Side-chain replacements in a nanobody against an antirestriction protein

The starting design is a 117-residue nanobody (VHH) modelled against an antirestriction protein from Gammaproteobacteria, possibly one domain of it. Both chains are numbered sequentially, without antibody numbering.

Target: MSITRKIVEGKSRTGILPRYIGNQFMHFEQMIYGYANHFVEGYQGGFWKFYSLSNEGFYMSLDSDKEFTFANPDNYFSESMDADTMSIIINLYVYNHLAFKYEHQNSVASARFTKLYLHLNDYATEHPNAATIFRAID

Starting design: QVQLQESGGGLVQPGGSLRLSCAASGFTFRGFRMRWYRQAPGEEREFVAFIGRSGSNINYADSVKGRFTISRDNGKNTLYLQMNSLKPEDTAVYFCVAFPNFEINSWGQGTQVTVSS

Computed backbone of the complex, before any changes:
């Protein structure tokens, strides 16, 4: 496994979002929660872990042992999965959206979200649930 | 800005075939899911076909299943709709639509398809 994941805990959580996400970090965080509320059946909020990836990637992951149904009728996808798998899909959706949103408005922000998408995508290819993740984002 | 331009429409006899193209620019085409819609005079826009980013996740409206084939060439940034066994009921303006997520759609200008003897 060539890409490793490290949890960001305690005082290290302060400032980590601006470091990875940049100036749009509040908007990013709100979109993570909004997409979870919209796509994830059974989601009622909770604590989100922060993971850094050895390839300079980053993602937020819901701290839960529950299974969730991620459903997106727009691409005909509906499957149950663990919280981490669901969280990876949410982060990929949000990175893709923000890369598009800023494409002609803020090229620095768009490039940053594109990089974050690609780094998380690379991690997802090595993930045990890769097939589920890639079906969900297709 | 997302730019979509449909082409390939025209007048064709019942039973005939047409291939529609949708040329895309101003965005990373392979990052978007795509759809075809159509609109006949006095009617609401109607879903025709869906294709996922990779080209493998495909869905059709019942009215066109078995007759129409959606495809994409991510190397050429182009979406296609092969229409076979055309019927007068297929007469409409056909639109391609790109969407990065559930909230935002970008539409082409449309291309007219007329099926008449």
């Amino acid at each position: 496994m060539s890409i490793t994941r490290k949890i960001v805990e305690g005082k290290s959580r302060t400032g980590i979002l601006p470091r990875y996400i940049g100036n749009q970090f509040m908007h990013f965080e709100q979109m993570i929660y909004g997409y979870a509320n919209h796509f994830v059946e059974g989601y009622q909020g909770g604590f989100w872990k922060f993971y850094s990836l050895s390839n300079e990637g980053f993602y937020m992951s819901l701290d839960s042992d529950k299974e969730f149904t991620f459903a997106n009728p727009d691409n005909y996808f509906s499957e149950s999965m663990d919280a981490d798998t669901m969280s990876i899909i949410i982060n990929l959706y949000v990175y893709n959206h923000l890369a598009f949103k800023y494409e002609h408005q803020n090229s620095v922000a768009s490039a940053r979200f594109t990089k974050l998408y690609l780094h998380l995508n690379d991690y997802a290819t090595e993930h045990p649930n890769a097939a589920t993740i890639f079906r969900a984002i297709d | 800005q997302v730019q979509l331009q449909e082409s390939g429409g025209g007048l064709v006899q019942p039973g005939g075939s047409l291939r529609l193209s949708c040329a895309a620019s101003g965005f990373t085409f392979r990052g978007f899911r795509m759809r075809w819609y159509r609109q006949a005079p006095g009617e609401e826009r109607e879903f025709v076909a869906f294709i996922g980013r990779s080209g493998s996740n495909i869905n059709y409206a019942d009215s066109v299943k078995g007759r129409f084939t959606i495809s994409r060439d991510n190397g050429k940034n182009t979406l296609y709709l092969q229409m076979n066994s055309l019927k007068p009921e297929d007469t409409a303006v056909y639109f391609c639509v790109a969407f990065p997520n559930f909230e935002i759609n970008s539409w082409g200008q449309g291309t007219q398809v007329t099926v008449s003897s």

The binder's CDR3 lies against target helices: P100 and I104 pack on target F100, N101 hydrogen-bonds to H97, and F102 rests on Y35, H38 and F39. The binder's R33, R53 and S54 gather around the target's last residue, D138, while R35 forms a salt bridge with target D74 and F50 covers target N75 and Y76.

All structures and outcomes here are computed, with predicted complexes assessed at their interface, and none is measured. Each step makes replacements in the binder and is compared with the working design, the best so far.

Step 1. F32->Y, N101->Y and I104->V together score below the starting design. F32 and I104 both lay against target F100, and N101 bonded to target H97. The variant cannot be placed reliably, so its new contacts are unknown.

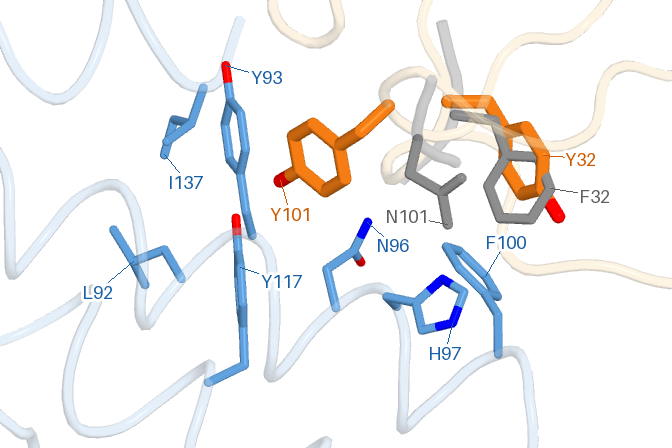
N101->Y and F32->Y near target N96, H97 and F100, with old side chains gray, new ones orange and target residues blue. Each close-up shows one of several predicted models, with close polar atoms joined by dashes; the discussion ignores those that don't recur across predictions.

Step 2. With S54->E, N57->R and F102->Q, predicted binding is greatly reduced, and the pose is uncertain. Glutamate may be repelled by target D138, to which serine hydrogen-bonded, and glutamine gives up the ring that met target Y35, H38 and F39.

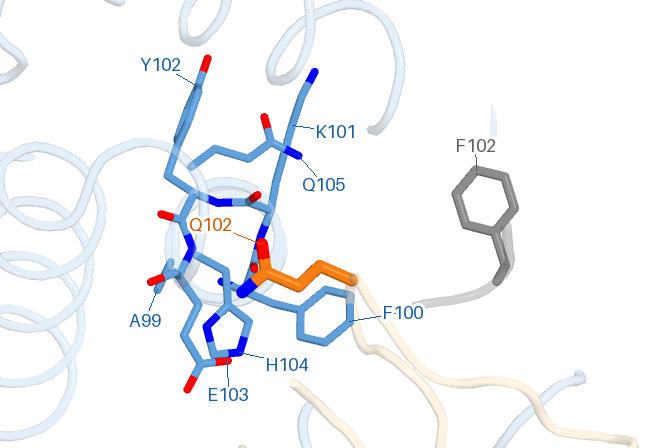
F102->Q, overlaid on the earlier pose, with target F100, E103 and H104.

Step 3. T28->S, F50->W and F99->T rank far lower, with no dependable placement. Of the three original residues, only F50 had substantial contact, on target N75 and Y76. Tryptophan may be too bulky there.

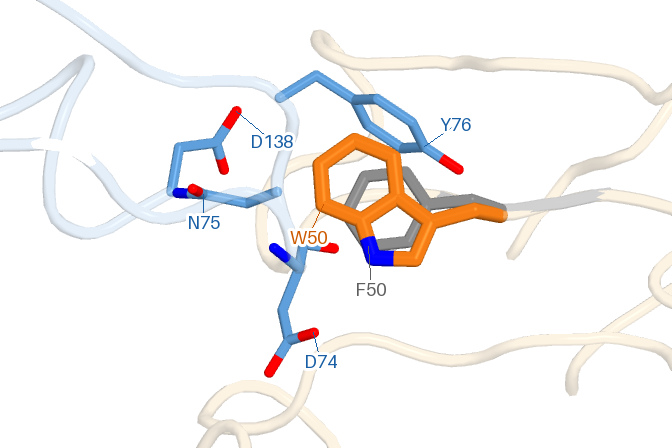
F50->W, overlaid on the earlier pose, with target N75 and Y76.

Step 4. F50->K, R53->K and F99->L are predicted to weaken binding sharply. Lysine puts a flexible, charged chain where F50 covered target Y76, and alters the residue that bonded to target I137 and D138. Without a trustworthy pose, the cause stays open.

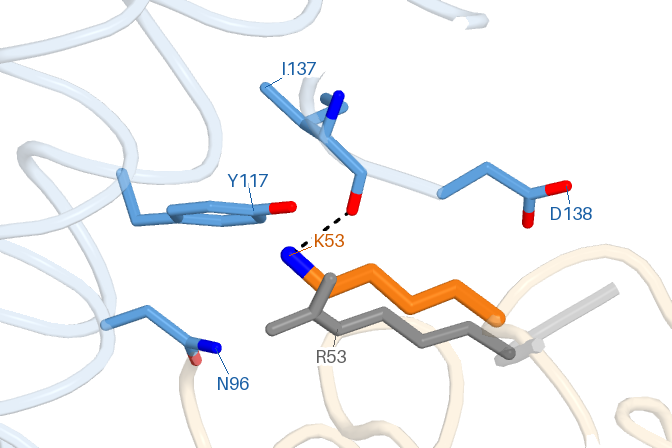
R53->K with target Y117, I137 and D138.

Step 5. The combination S54->G, F102->P and I104->A scores far below the working design. Its placement is unresolved, but each replacement removes something: the hydroxyl at target D138, the ring at target F39 and the hydrophobic bulk at target F100.

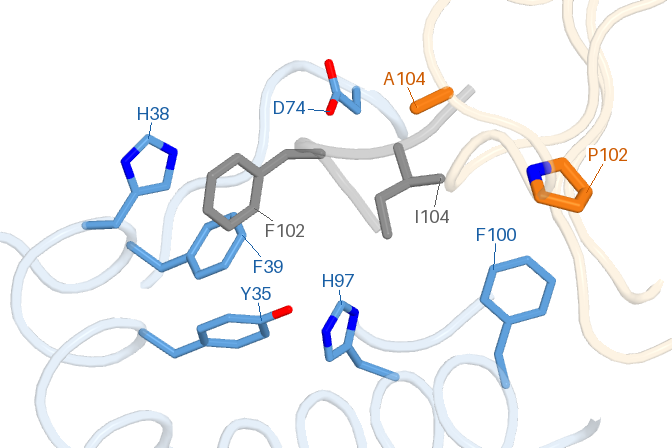
F102->P and I104->A, overlaid on the earlier pose, with target H38, F39 and F100.

Step 6. F50->V, S54->N and N59->R rank much lower and yield no convincing complex. F50 and N59 both packed against target Y76, so shrinking one while lengthening the other may spoil that fit.

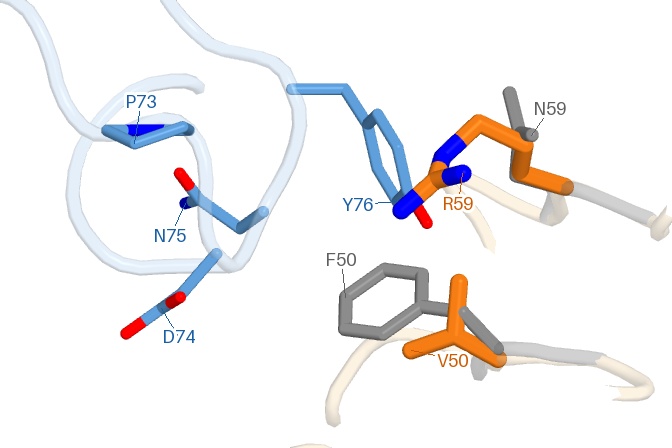
F50->V and N59->R, overlaid on the earlier pose, with target N75 and Y76.

Step 7. After S54->G, S56->N and N59->T, predicted binding is again greatly reduced and the pose is in doubt. S56 only grazed target D138, so losing the S54 hydroxyl there, or the fit of N59 on target Y76, seems a likelier cause.

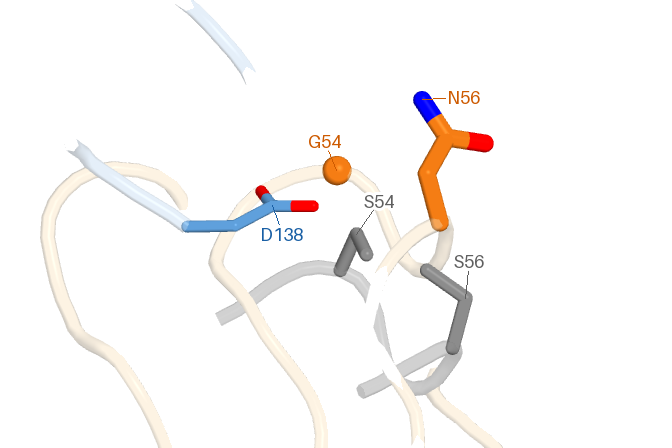
S54->G and S56->N beside target D138.

Step 8. G26->Y, R33->K and F102->H score far below the working design, with no reliable pose. R33 bonded to both target Y93 and the D138 backbone, a span that lysine's single amino group may not manage. Histidine also offers target F39 a smaller, more polar ring.

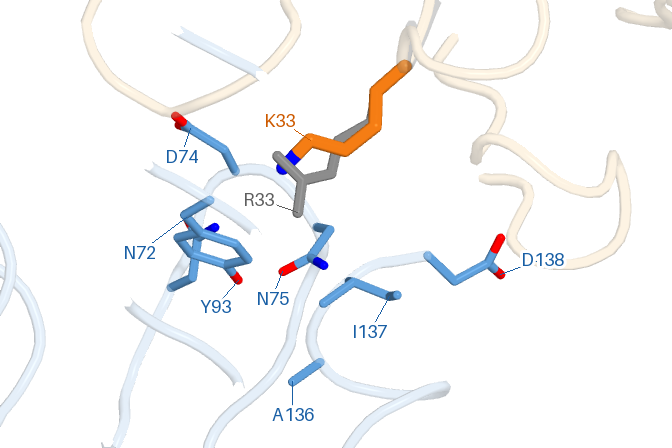
R33->K with target N75, Y93 and D138.

Step 9. N57->K, N101->Y and I104->V rank far lower. N57 bonded to the backbone of target N75, but the new contacts cannot be read with confidence. The other two replacements repeat step 1, so that pair may be a poor match in this setting.

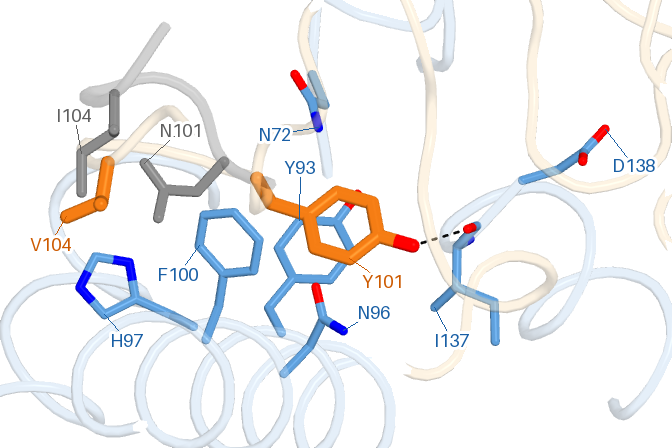
N101->Y and I104->V with target Y93, H97 and F100.

Step 10. N57->K, F102->Y and I104->Y are predicted to strengthen binding greatly, and the variant becomes the working design. Y104 lies against target H97 as well as F100, plausibly because a broad ring covers more of this aromatic helix face. K57 trades the bond to target N75 for packing on Y76 and a backbone bond to D138, while Y102's packing narrows to target F39. The binder's F27 gains contact with target F100 and E103, although Q1's bond to target H104 and R35's salt bridge are lost. K57 was also in step 9, so it does not guarantee a gain.

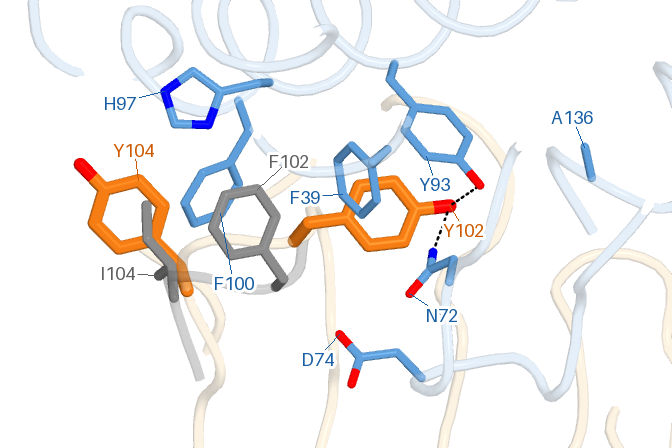
F102->Y and I104->Y with target F39, H97 and F100.

Step 11. S54->P, K57->W and Y104->H score far below the new working design, and the placement is uncertain. Proline has neither a hydroxyl nor a backbone NH to offer target D138, tryptophan removes a positive charge near it, and histidine shrinks the ring on target F100.

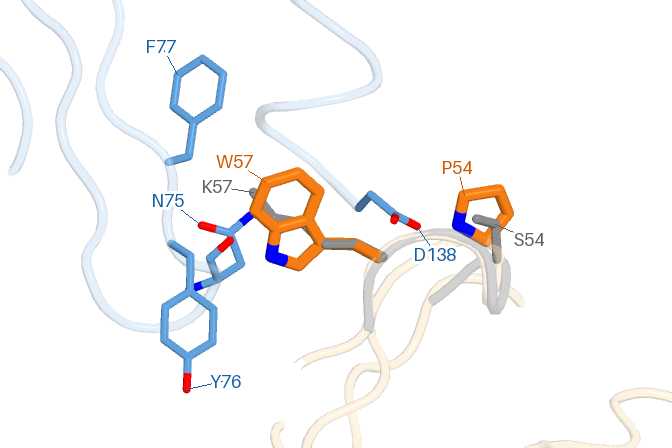
K57->W and S54->P, overlaid on the earlier pose, with target N75, Y76 and D138.

Step 12. With F27->Y, F29->Y and N101->Y, predicted binding is reduced. Y27 keeps target F100 and E103 but loses A99, and position 29 still has no stable contact. Y101 gives up the bond and packing at target H97 and merely brushes N96, an exchange that may explain the drop.

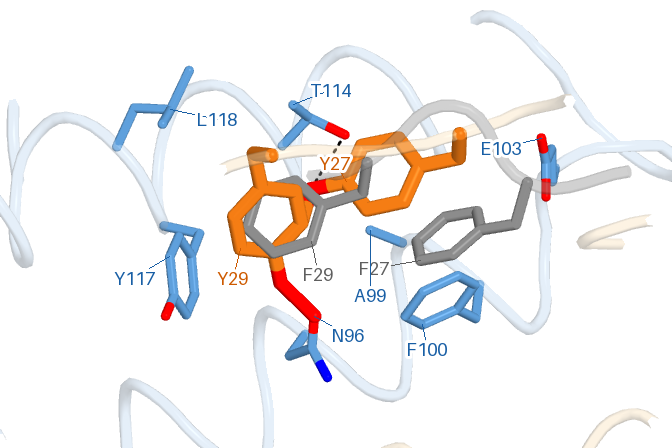
F27->Y and F29->Y with target A99, F100 and E103.

Step 13. G26->Y, R35->K and Y102->W rank much lower. Y26 loses glycine's backbone bond to target H104, and K35 loses arginine's bond to the target D74 backbone. W102 reaches target H38 as well as F39, but the binder's F27 comes off target F100 and K57 off target Y76. One broader contact apparently cannot offset these scattered losses.

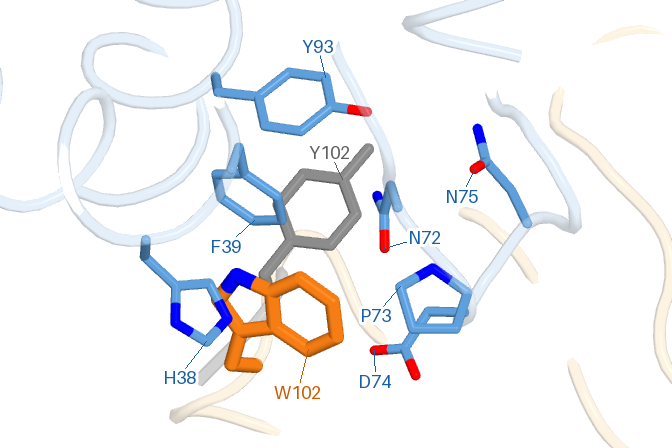
Y102->W with target H38, F39 and D74.

Step 14. R33->Y, P100->I and N101->Y score above the working design and are carried forward. Y33 preserves arginine's packing on target N75 and D138, and bonds to N75 and the I137 backbone instead of the A136 and D138 backbones. I100 packs on target N96, replacing proline's bond there and its contact with F100. Y101 leaves target H97 for Y93.

Elsewhere, R35 regains its salt bridge, G31 bonds to target N96 and R53 to target Y117, while F27, R53 and K57 lose some packing. Y101 appeared in three lower-ranked variants, so its fit may depend on the new neighbours at binder positions 33 and 100.

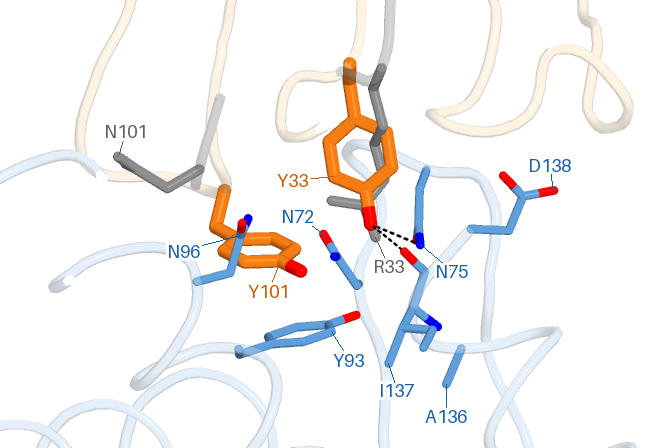
R33->Y and N101->Y with target N75, Y93, I137 and D138.

Step 15. T28->I, F99->S and Y104->V are predicted to weaken binding. I28 packs on target F100 and E103 but loses threonine's hydrogen bonds to E103. S99 no longer reaches target D74, while V104 still meets target F100. R35's salt bridge, G26's bond to target H104 and Y33's bond to target I137 also disappear, suggesting that the added packing does not repay the polar losses.

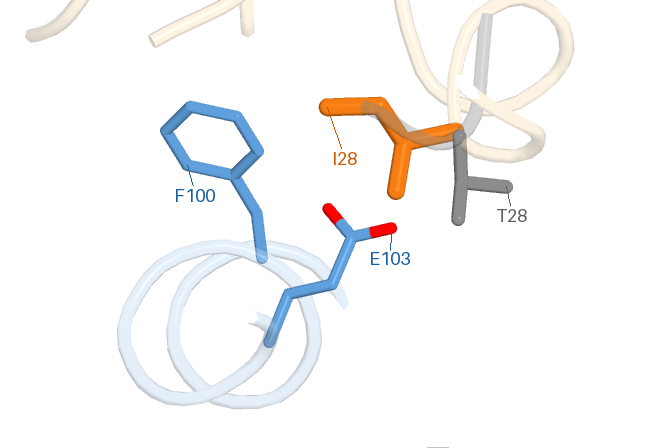
T28->I with target F100 and E103.

Step 16. Y33->A, R53->K and Y104->V rank lower. K53 retains arginine's bonds to target Y117, I137 and D138 and adds packing, so the smaller side chains are the likelier cause: neither A33 nor V104 holds a lasting contact. The binder's F32 takes over from I100 on target N96, and Q1 bonds to target H104 again.

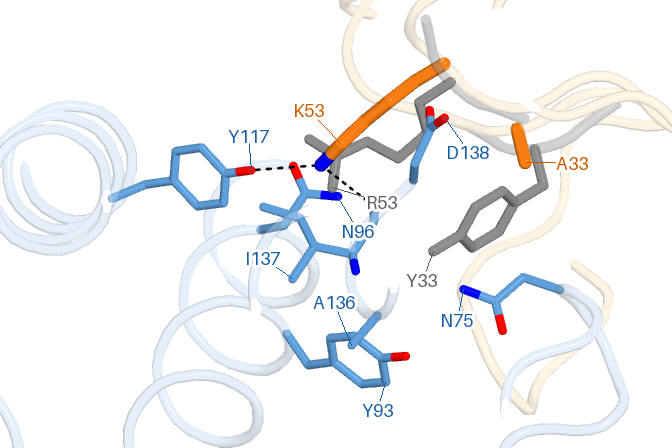
R53->K and Y33->A with target N75, Y117, I137 and D138.

Step 17. With T28->N, S54->A and Y102->T, predicted binding is greatly reduced, and no reliable pose emerges. The replacements alter the bonding partner of target E103, remove the hydroxyl at target D138 and take the ring away from target Y35, H38 and F39. Any of these could matter.

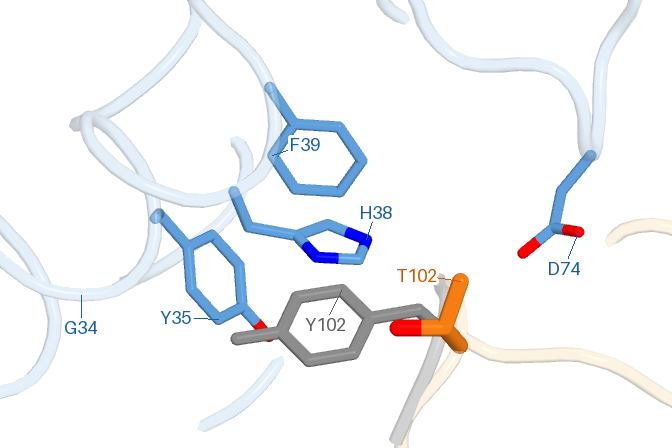
Y102->T with target Y35, H38 and F39.

The best design overall comes from step 14 and carries R33->Y, N57->K, P100->I, N101->Y, F102->Y and I104->Y. It ranks far higher than the start, and its predicted interface is moderately confident.

Final design: QVQLQESGGGLVQPGGSLRLSCAASGFTFRGFYMRWYRQAPGEEREFVAFIGRSGSKINYADSVKGRFTISRDNGKNTLYLQMNSLKPEDTAVYFCVAFIYYEYNSWGQGTQVTVSS

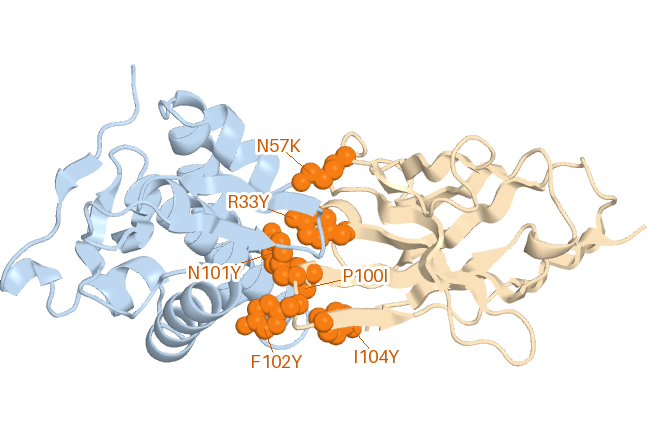
The final complex, with the target pale blue, the binder pale orange and side chains that differ from the start as orange spheres.

Every step changes several residues, so preferences at single positions remain inferences. On the target's helices, the predictions favor aromatic cover: binder F27, F32 and Y104 around F100, and tyrosine or phenylalanine at binder position 102 against Y35, H38 and F39. They favor Y101 on target Y93 only in the design that also has Y33 and I100.

At the target's acidic residues, the predictions favor hydrogen-bond donors and positive charge: binder S54 and K57 at D138 with R53 beside them, R35 at D74, and T28 at E103. Binder Y33 and F50 supply rings against target N75, with F50 also covering Y76.

The changes to avoid are those found only in lower-ranked variants: replacing S54 or F50, putting a non-aromatic residue at binder position 102, or shrinking positions 33 and 104 to small side chains.